A binder for this site on a Costars family protein, from Mesangiospermae, faces a mixed chemical problem. A long loop intersperses leucines and valines with acidic and polar side chains, while a neighbouring helix presents an arginine. Covering the greasy groups displaces water from the polar ones too, and those then need new partners.

Target sequence: MNVEEEVGKLKEEIQRLGQQQPDGSYKVKFGVLFNDDRCANIFEALVGTLRAAKKRKFVTYDGELLLQGVHDNVEITLLPPVVAAA

The starting design is an antibody Fv: VH: DVHLQESGPGLVKPSQSLSLTCYVTGYSITRREVWTWIRQFPGNKLEWMGYISFDGDIDYNPSLKNRISITRDTSKNQFFLKLNSVTAEDTASYYCAATVSSGEGLKEYWGQGTTLTVSS VL: QIVLTQSPAIMSASPGEKVTLTCSASSTSLSQFLYWYQQKPGSSPKLWIYSASNLASGVPARFSGSGSGTSYSLTISSLEAEDGASYFCHQTYDLPFTFGGGTKLEIK

Folding the sequences together gives this model.
């Protein structure tokens, strides 16, 4: 699975597992993603996919390399899509 | 049980390259975690040098960027440090390390360290 | 890069005393990306506290970590002779990851 496909699936999984915010963003804790059985089957390297998504400005979160058991409470925010209204 | 052990030359002349191996037993370096090199200078200052992740991603300390290379051999369960163009300022104890999460909490494994001296 | 400042470089205390070691970050809230290491002479550093306040496996309950923002502390509630060591803070918030200069805790 290539990085672009994994980033696309990451968006879907954050929407499934996270909570929608008033601004249309979604928030989920890293530990929730990492420990989810479905995510474990989809992503070969969840942390790498998160870093790729952050670089592409689809998500934001504090830190660089998130470690299971250490950073489980770090919040991942899926940013709302940019609306091409104008 | 996870065990890490460094191996290297002990003494290197200025301008040559340093090569170190970290031997890992009890855990696959491709399963999870980040496989890290850290050095400790005389005077006890610690410096994070860089890592190679279980999926092959690498980050280096920018202070070492043009001199450092971290690689691995997944078939041997080993990862490596190469540092080019060494000077006396590279004299230090070199450690490999990894953090492993288990059902009983977080554990971090360090090798015992290997001292490298850069001297004419 | 994030500079971690630990002072003093050397501290002395007697068994039974409460000891607090400090670590200050130069510009950034570290939060869950702050760690403490203990190192005794002749040994490699050992992870002691992670995510600012969580004790690593095997660490005695007399140790605690606290802090937020740019200011963090490691506290030993009642010092024991075996606690004499150097203590380092470490951050993985931003690359390059860095260590503080350490505090050597000497037992009187």
């Amino acid at each position: 699975m290539n990085v672009e496909e994994e980033v696309g699936k990451l968006k879907e999984e954050i929407q499934r597992l996270g909570q929608q915010q008033p601004d249309g963003s979604y928030k989920v804790k890293f530990g929730v993603l990492f420990n989810d059985d479905r995510c474990a089957n989809i992503f070969e390297a969840l942390v790498g996919t998160l870093r790729a998504a952050k670089k592409r400005k689809f998500v934001t979160y504090d830190g660089e390399l998130l470690l299971q058991g250490v950073h489980d409470n770090v919040e991942i925010t899926l940013l709302p899509p940019v609306v091409a209204a104008a | 049980d996870v065990h890490l052990q460094e191996s290297g030359p002990g003494l290197v002349k200025p301008s040559q390259s340093l090569s170190l191996t970290c031997y890992v037993t009890g855990y696959s370096i491709t399963r999870r975690e980040v496989w890290t090199w850290i050095r400790q200078f005389p005077g006890n200052k610690l410096e994070w040098m860089g890592y190679i992740s279980f999926d092959g991603d690498i980050d280096y300390n920018p202070s070492l960027k043009n001199r450092i290379s971290i690689t691995r051999d997944t078939s041997k369960n080993q990862f490596f440090l190469k540092l080019n163009s060494v000077t006396a300022e590279d004299t230090a104890s070199y450690y490999c390390a990894a953090t492993v999460s288990s059902g009983e909490g977080l554990k971090e494994y360090w090798g015992q360290g290997t001292t490298l001296t850069v001297s004419s | 890069q994030i500079v971690l400042t630990q002072s003093p470089a050397i501290m002395s205390a007697s068994p039974g005393e409460k000891v607090t070691l400090t670590c200050s970050a130069s510009s950034t809230s570290l939060s869950q990306f702050l760690y403490w290491y203990q190192q005794k002479p002749g040994s490699s550093p050992k992870l002691w506290i992670y995510s600012a306040s969580n004790l690593a496996s095997g660490v005695p309950a007399r140790f605690s970590g606290s802090g937020s923002g740019t200011s963090y502390s490691l506290t030993i509630s009642s010092l024991e002779a075996e606690d004499g060591a150097s203590y380092f803070c470490h951050q993985t918030y931003d690359l390059p990851f860095t260590f503080g200069g350490g505090t050597k805790l000497e037992i009187k």

Numbering is sequential along each chain. Binder residues are marked VH or VL, and all others belong to the target. Every structure and outcome here is a computed prediction, with no experimental measurement behind it.

At the start, VH lies against Ala45, Arg51, Leu65 and Gln68, while VL covers much of the loop from Asp62 to Val74. Each variant is compared with the parent, the best design up to that point.

Is VL Tyr93→Arg/Phe97→Tyr a neutral change as far as binding goes?

Result: No, it is predicted to be beneficial, and it becomes the parent. In CDR-L3, VL Tyr93 hydrogen-bonds to Asp62, whereas arginine forms a salt bridge there. VL residue 97 only grazes Glu64 and Leu65 in either form, and VL Asp94 no longer sits close to the like-charged Glu64. The new charge pair is a plausible cause, but the edits are not tested separately.

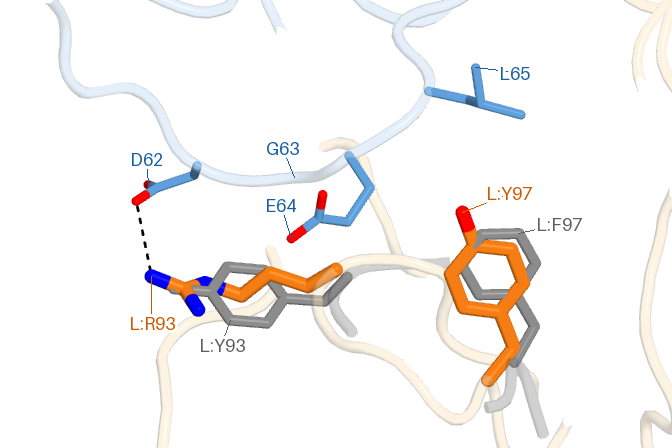
VL Tyr93→Arg/Phe97→Tyr beside Asp62, Glu64 and Leu65, with old side chains gray, new ones orange and target residues blue. Throughout, dashed lines are the polar contacts of just the one model drawn; the description keeps to bonds found in a majority of the models.

Does VH Asp57→Ile make this a better binder?

Result: Yes, by prediction it does, and the edit is kept. This CDR-H2 position trades a salt bridge with Arg51 for nonpolar contact with the same residue, although VL Asp94 again nears Glu64. Arginine has a hydrocarbon stem as well as a charged tip. With VH Asp59 available to pair with the tip, covering the stem may be worth more than another acid.

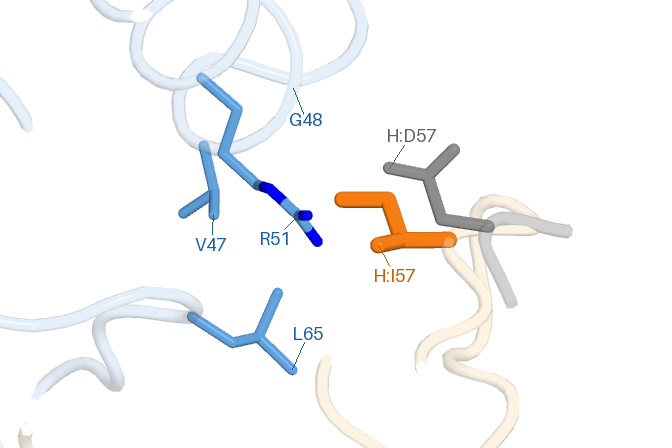
VH Asp57→Ile with Val47, Gly48, Arg51 and Leu65.

Does VL Thr92→Asp leave binding affinity intact?

Result: No, predicted affinity actually increases, and the edit is carried forward. The CDR-L3 threonine only brushes Gly63, Glu64 and His71. Aspartate hydrogen-bonds to His71, while a backbone hydrogen bond between VL Gln32 and that histidine disappears. A carboxylate is a strong acceptor, which probably makes the exchange worthwhile.

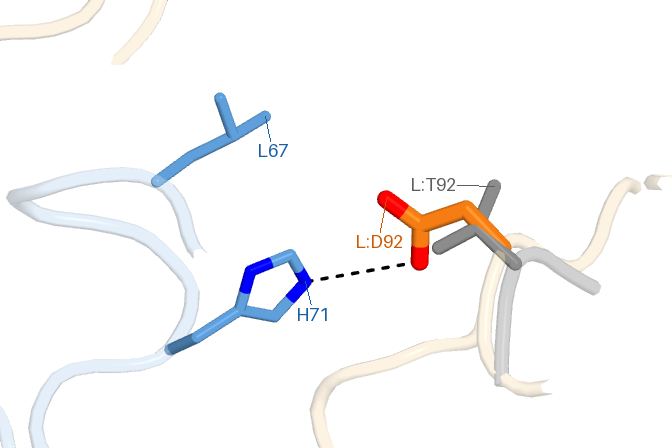
VL Thr92→Asp with Leu67 and His71.

Does the VL Gln32→Asn/Arg93→Tyr variant outperform the parent at binding?

Result: No, it is predicted to underperform badly. In CDR-L1, VL Gln32 rests against His71 and Val74, but the shorter asparagine finds no lasting contact. VL Tyr93 returns the Asp62 salt bridge to a hydrogen bond. The pose shifts, parting VL Tyr35 from Val70 and breaking the VL Asp92 bond to His71. Either edit could be responsible.

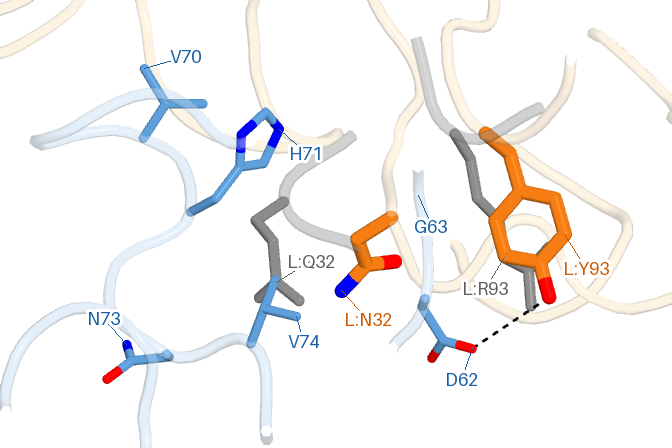
VL Gln32→Asn/Arg93→Tyr with Asp62, His71 and Val74.

How does the VH Ser53→Lys variant bind compared with the parent?

Result: It is expected to bind much as the parent does, and is not adopted. The CDR-H2 serine hardly reaches Leu65, while lysine lies against it. The added contact brings no evident benefit, perhaps because the charge gains no partner on the target.

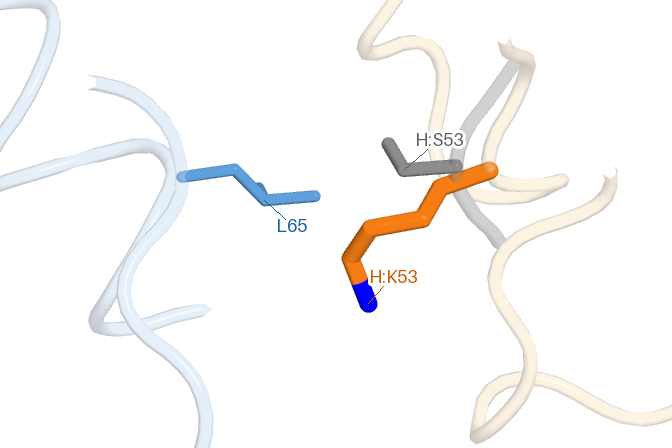
VH Ser53→Lys next to Leu65.

Is VL Tyr35→Phe/Ser51→Thr/Tyr97→Gly neutral for binding?

Result: No, it is predicted to be highly detrimental. VL Tyr35, in CDR-L1, leans on Val70 and hydrogen-bonds to His71. Phenylalanine lacks the hydroxyl and keeps neither contact. In CDR-L2, threonine touches Leu67, Val70 and His71 but loses the serine's bond to the Val70 backbone, and VL Gly97 makes no stable contact. The binder adopts a different pose, so blame is hard to assign.

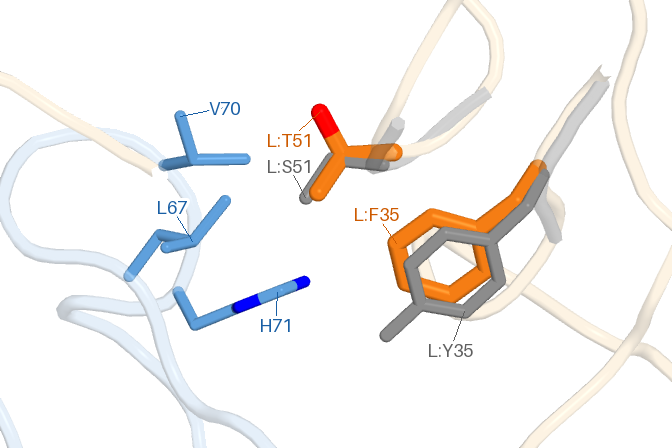
VL Tyr35→Phe/Ser51→Thr with Leu67, Val70 and His71, the old binder overlaid on the new pose.

Does VH Ser102→Asp/Glu108→Asp with VL Arg93→Tyr make a better binder?

Result: No, a far worse one in the prediction. In CDR-H3, VH residue 102 loses its faint touch on Gln68 and Gly69, and VH residue 108 has no persistent contact either way. The Asp62 salt bridge goes again, as do the contacts of VH Ser101 with Leu67 and VL Gln32 with His71. Adding negative charge and removing positive charge near an acidic loop may both hurt.

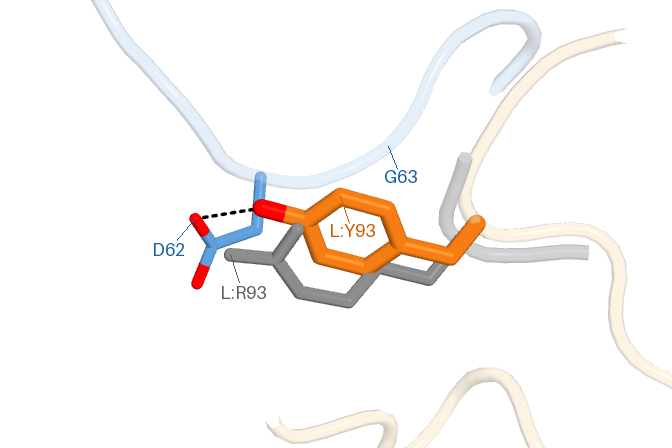
VL Arg93→Tyr with Asp62 and Gly63.

Does VL Gln32→Val leave binding affinity intact?

Result: Yes, predicted affinity is essentially intact, and the parent stays. Valine keeps the contact with His71 and gives up the one with Val74. The glutamine's amide therefore seems dispensable here, at least when a compact nonpolar group still meets the histidine.

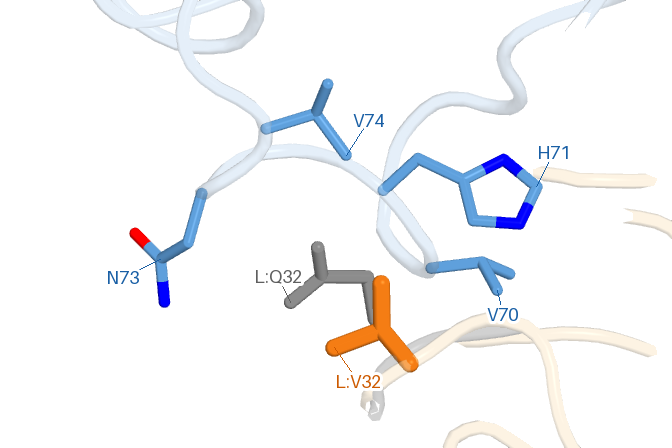
VL Gln32→Val with Val70, His71, Asn73 and Val74.

Does the VL Tyr35→Gln variant outperform the parent?

Result: No, it is computed to bind less well. Glutamine can form hydrogen bonds, yet it holds neither His71 nor Val70 as tyrosine does. VL Gln32 and VL Asp92 also let go of His71. This single edit suggests that the rigid ring both covers the valine and positions a hydroxyl within a larger network around the histidine.

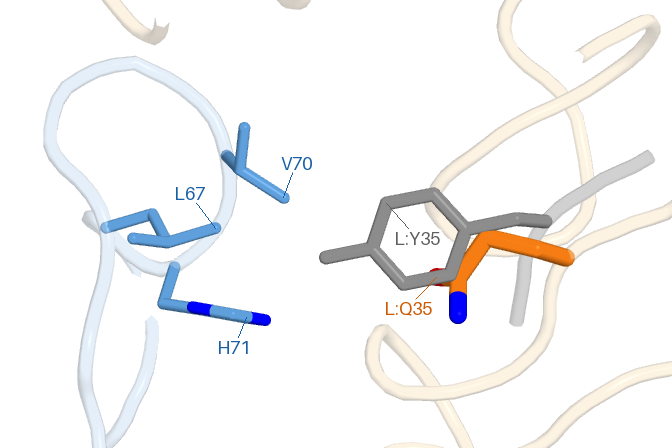
VL Tyr35→Gln with Leu67, Val70 and His71.

How does the variant with VH Arg32→Thr/Ser101→Gln and VL Ser51→Gly compare with the parent?

Result: It is predicted to bind more tightly, and becomes the parent. VH Gln101 keeps the serine's contact with Leu67 and adds a hydrogen bond to the Gln68 backbone, while VH Ile57 gains Val47. In CDR-H1, VH Thr32 gives up the arginine's contact with Phe34, and VL Gly51 drops the bond to the Val70 backbone. The glutamine's longer reach may outweigh these losses, though its share is not isolated.

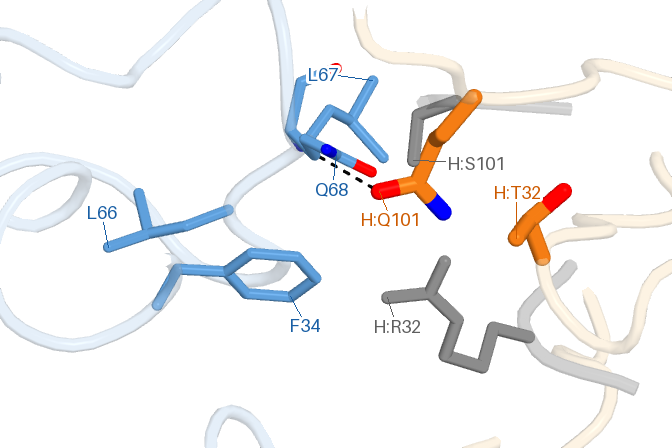
VH Arg32→Thr/Ser101→Gln with Phe34, Leu67 and Gln68.

Is VH Tyr51→His a neutral change for binding?

Result: Yes, it is about neutral by prediction, and is not kept. Both rings sit against Leu65 from CDR-H2, but only tyrosine hydrogen-bonds to Arg51. That bond appears to add little, possibly because VH Asp59 already engages the arginine.

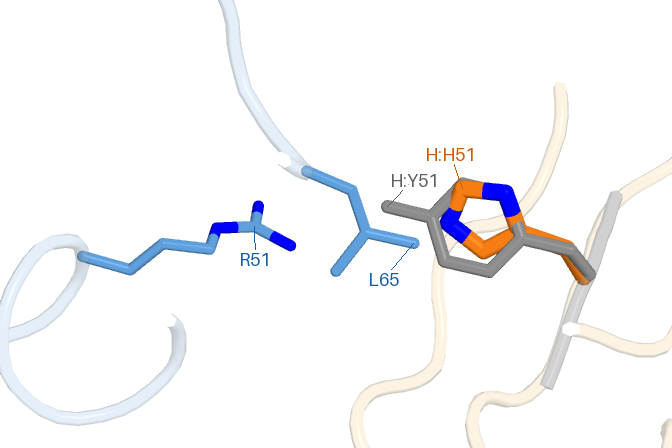
VH Tyr51→His with Arg51 and Leu65.

Does VH Ile57→His/Asp59→Asn with VL Tyr97→Gly make a better binder?

Result: No, the modelled binding is much worse. VH Ile57 covers Val47, Arg51 and Leu65, and VH Asp59 forms a salt bridge with Arg51. Both replacements meet Lys55 instead, while glycine loses the VL Tyr97 contact with Glu64. The pose shifts, taking VH Val34 and VH Tyr51 off Leu65. New contacts elsewhere do not seem to repay the combined loss of nonpolar cover and charge pairing.

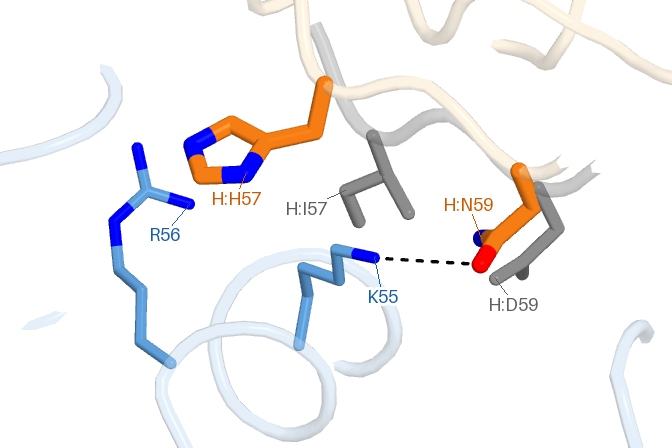
VH Ile57→His/Asp59→Asn with Lys55 and Arg56, the old binder overlaid on the new pose.

Does VL Phe33→Trp leave binding affinity intact?

Result: No, predicted affinity drops sharply. This CDR-L1 phenylalanine nestles among Asp62, Gly63, Leu66, His71 and Val74. Tryptophan keeps all but Leu66, while VL Gln32 leaves Asn73 and VL Asp92 loses its bond to His71. The larger ring probably fits this niche poorly and displaces its neighbours.

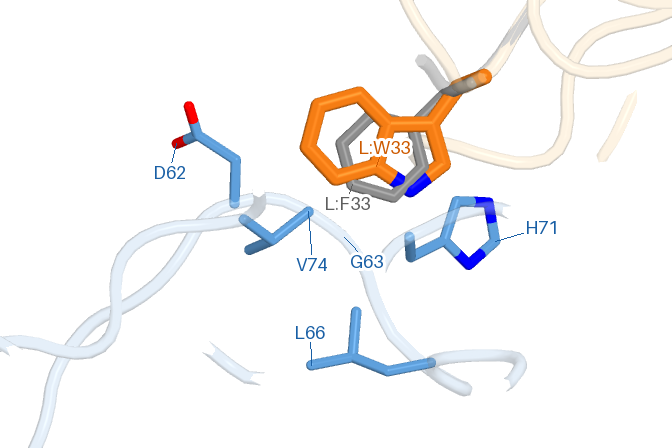
VL Phe33→Trp with Asp62, Gly63, Leu66, His71 and Val74.

Does the VL Tyr35→Asn variant outperform the parent?

Result: No, it falls far short in predicted binding. Like glutamine, asparagine holds neither Val70 nor His71. The pose also shifts, pulling VH Ile57 off Val47 and Leu65 and VH Asp55 off Ala45. VH Leu106 gains Leu67, and VL Arg93 makes a backbone bond with Gly63, but these evidently fail to compensate. The tyrosine seems to help seat the whole Fv.

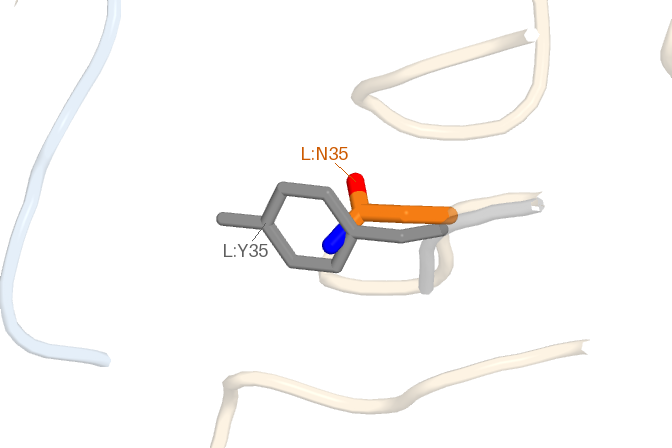
VL Tyr35→Asn, with the old binder overlaid on the new pose and no target residue near enough to draw.

How does the VH Val34→Ser variant bind compared with the parent?

Result: It is predicted to bind much more weakly. The CDR-H1 valine presses against Leu65, whereas serine merely skims Arg51. VH Ile57 also loses Val47 and Leu65, and VH Gln101 loses Leu67. The valine likely supports a hydrophobic cluster that a small polar side chain cannot maintain.

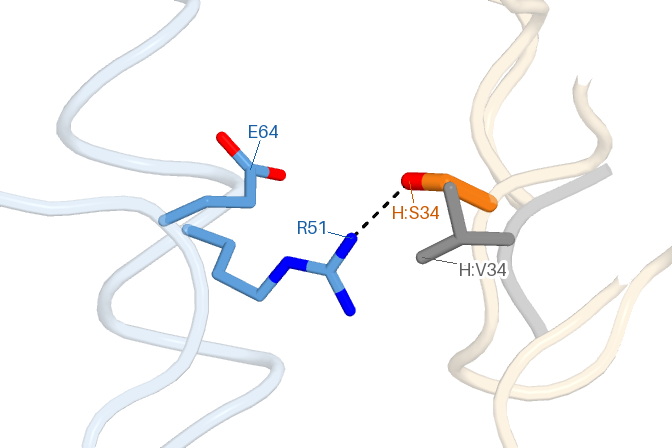
VH Val34→Ser with Arg51 and Glu64, the old binder overlaid on the new pose.

Is VH Gln101→Ser with VL Arg93→Tyr/Tyr97→Phe neutral for binding?

Result: No, it is predicted to be detrimental. VH Ser101 touches Leu67 and Gln68 without the backbone hydrogen bond, and VL Tyr93 forgoes the Asp62 salt bridge. VL residue 97 meets Glu64 with either ring. VL Asp92 loses its bond to His71, while VL Gln32 regains a backbone bond there. The lost polar links may explain the decline, but these reversions cannot be weighed individually.

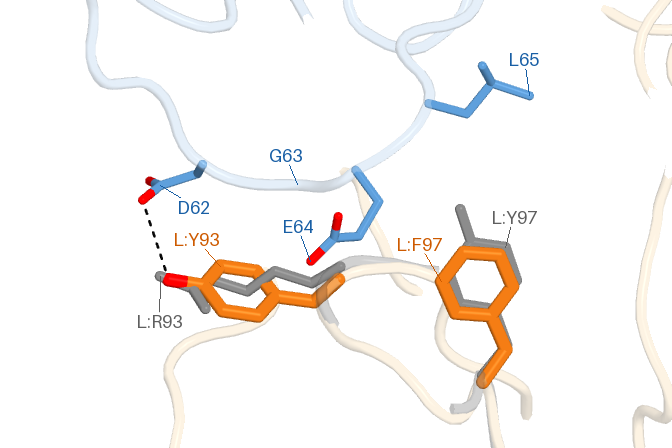
VL Arg93→Tyr/Tyr97→Phe with Asp62, Gly63, Glu64 and Leu65.

The best design overall carries VH Arg32→Thr/Asp57→Ile/Ser101→Gln and VL Ser51→Gly/Thr92→Asp/Tyr93→Arg/Phe97→Tyr. It is predicted to bind far better than the start, with a confidently modelled interface.

Final sequence: VH: DVHLQESGPGLVKPSQSLSLTCYVTGYSITRTEVWTWIRQFPGNKLEWMGYISFDGIIDYNPSLKNRISITRDTSKNQFFLKLNSVTAEDTASYYCAATVQSGEGLKEYWGQGTTLTVSS VL: QIVLTQSPAIMSASPGEKVTLTCSASSTSLSQFLYWYQQKPGSSPKLWIYGASNLASGVPARFSGSGSGTSYSLTISSLEAEDGASYFCHQDRDLPYTFGGGTKLEIK

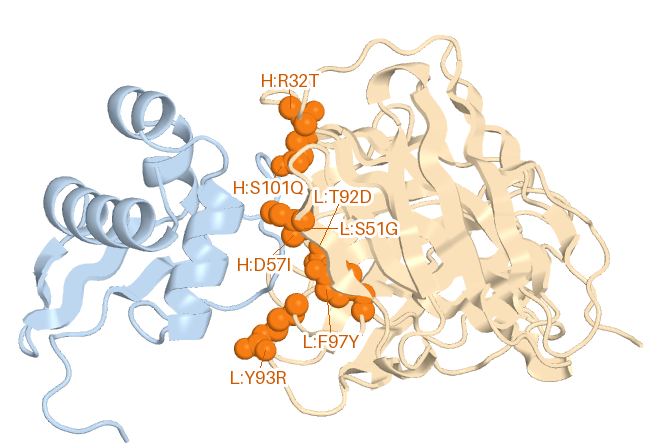
The final complex, with the target pale blue, the binder pale orange and side chains that differ from the start as orange spheres.

On the VH side, the predictions favor nonpolar cover for Val47, Leu65 and the stem of Arg51, supplied by VH Val34 and VH Ile57. On the VL side, they favor VL Tyr35 spanning Val70 and His71, VL Asp92 hydrogen-bonding to His71, and a phenylalanine-sized ring at VL position 33. Support is less direct for VL Arg93 pairing with Asp62, VH Asp59 pairing with Arg51 and VH Gln101 reaching the Gln68 backbone, since those positions change only alongside others.

The models tolerate valine at VL position 32, histidine at VH position 51 and lysine at VH position 53, without gain. They argue against serine at VH position 34, amides at VL position 35 and tryptophan at VL position 33. Overall, they favor a binder that covers the patch around Leu65 and keeps well-fitted partners around His71.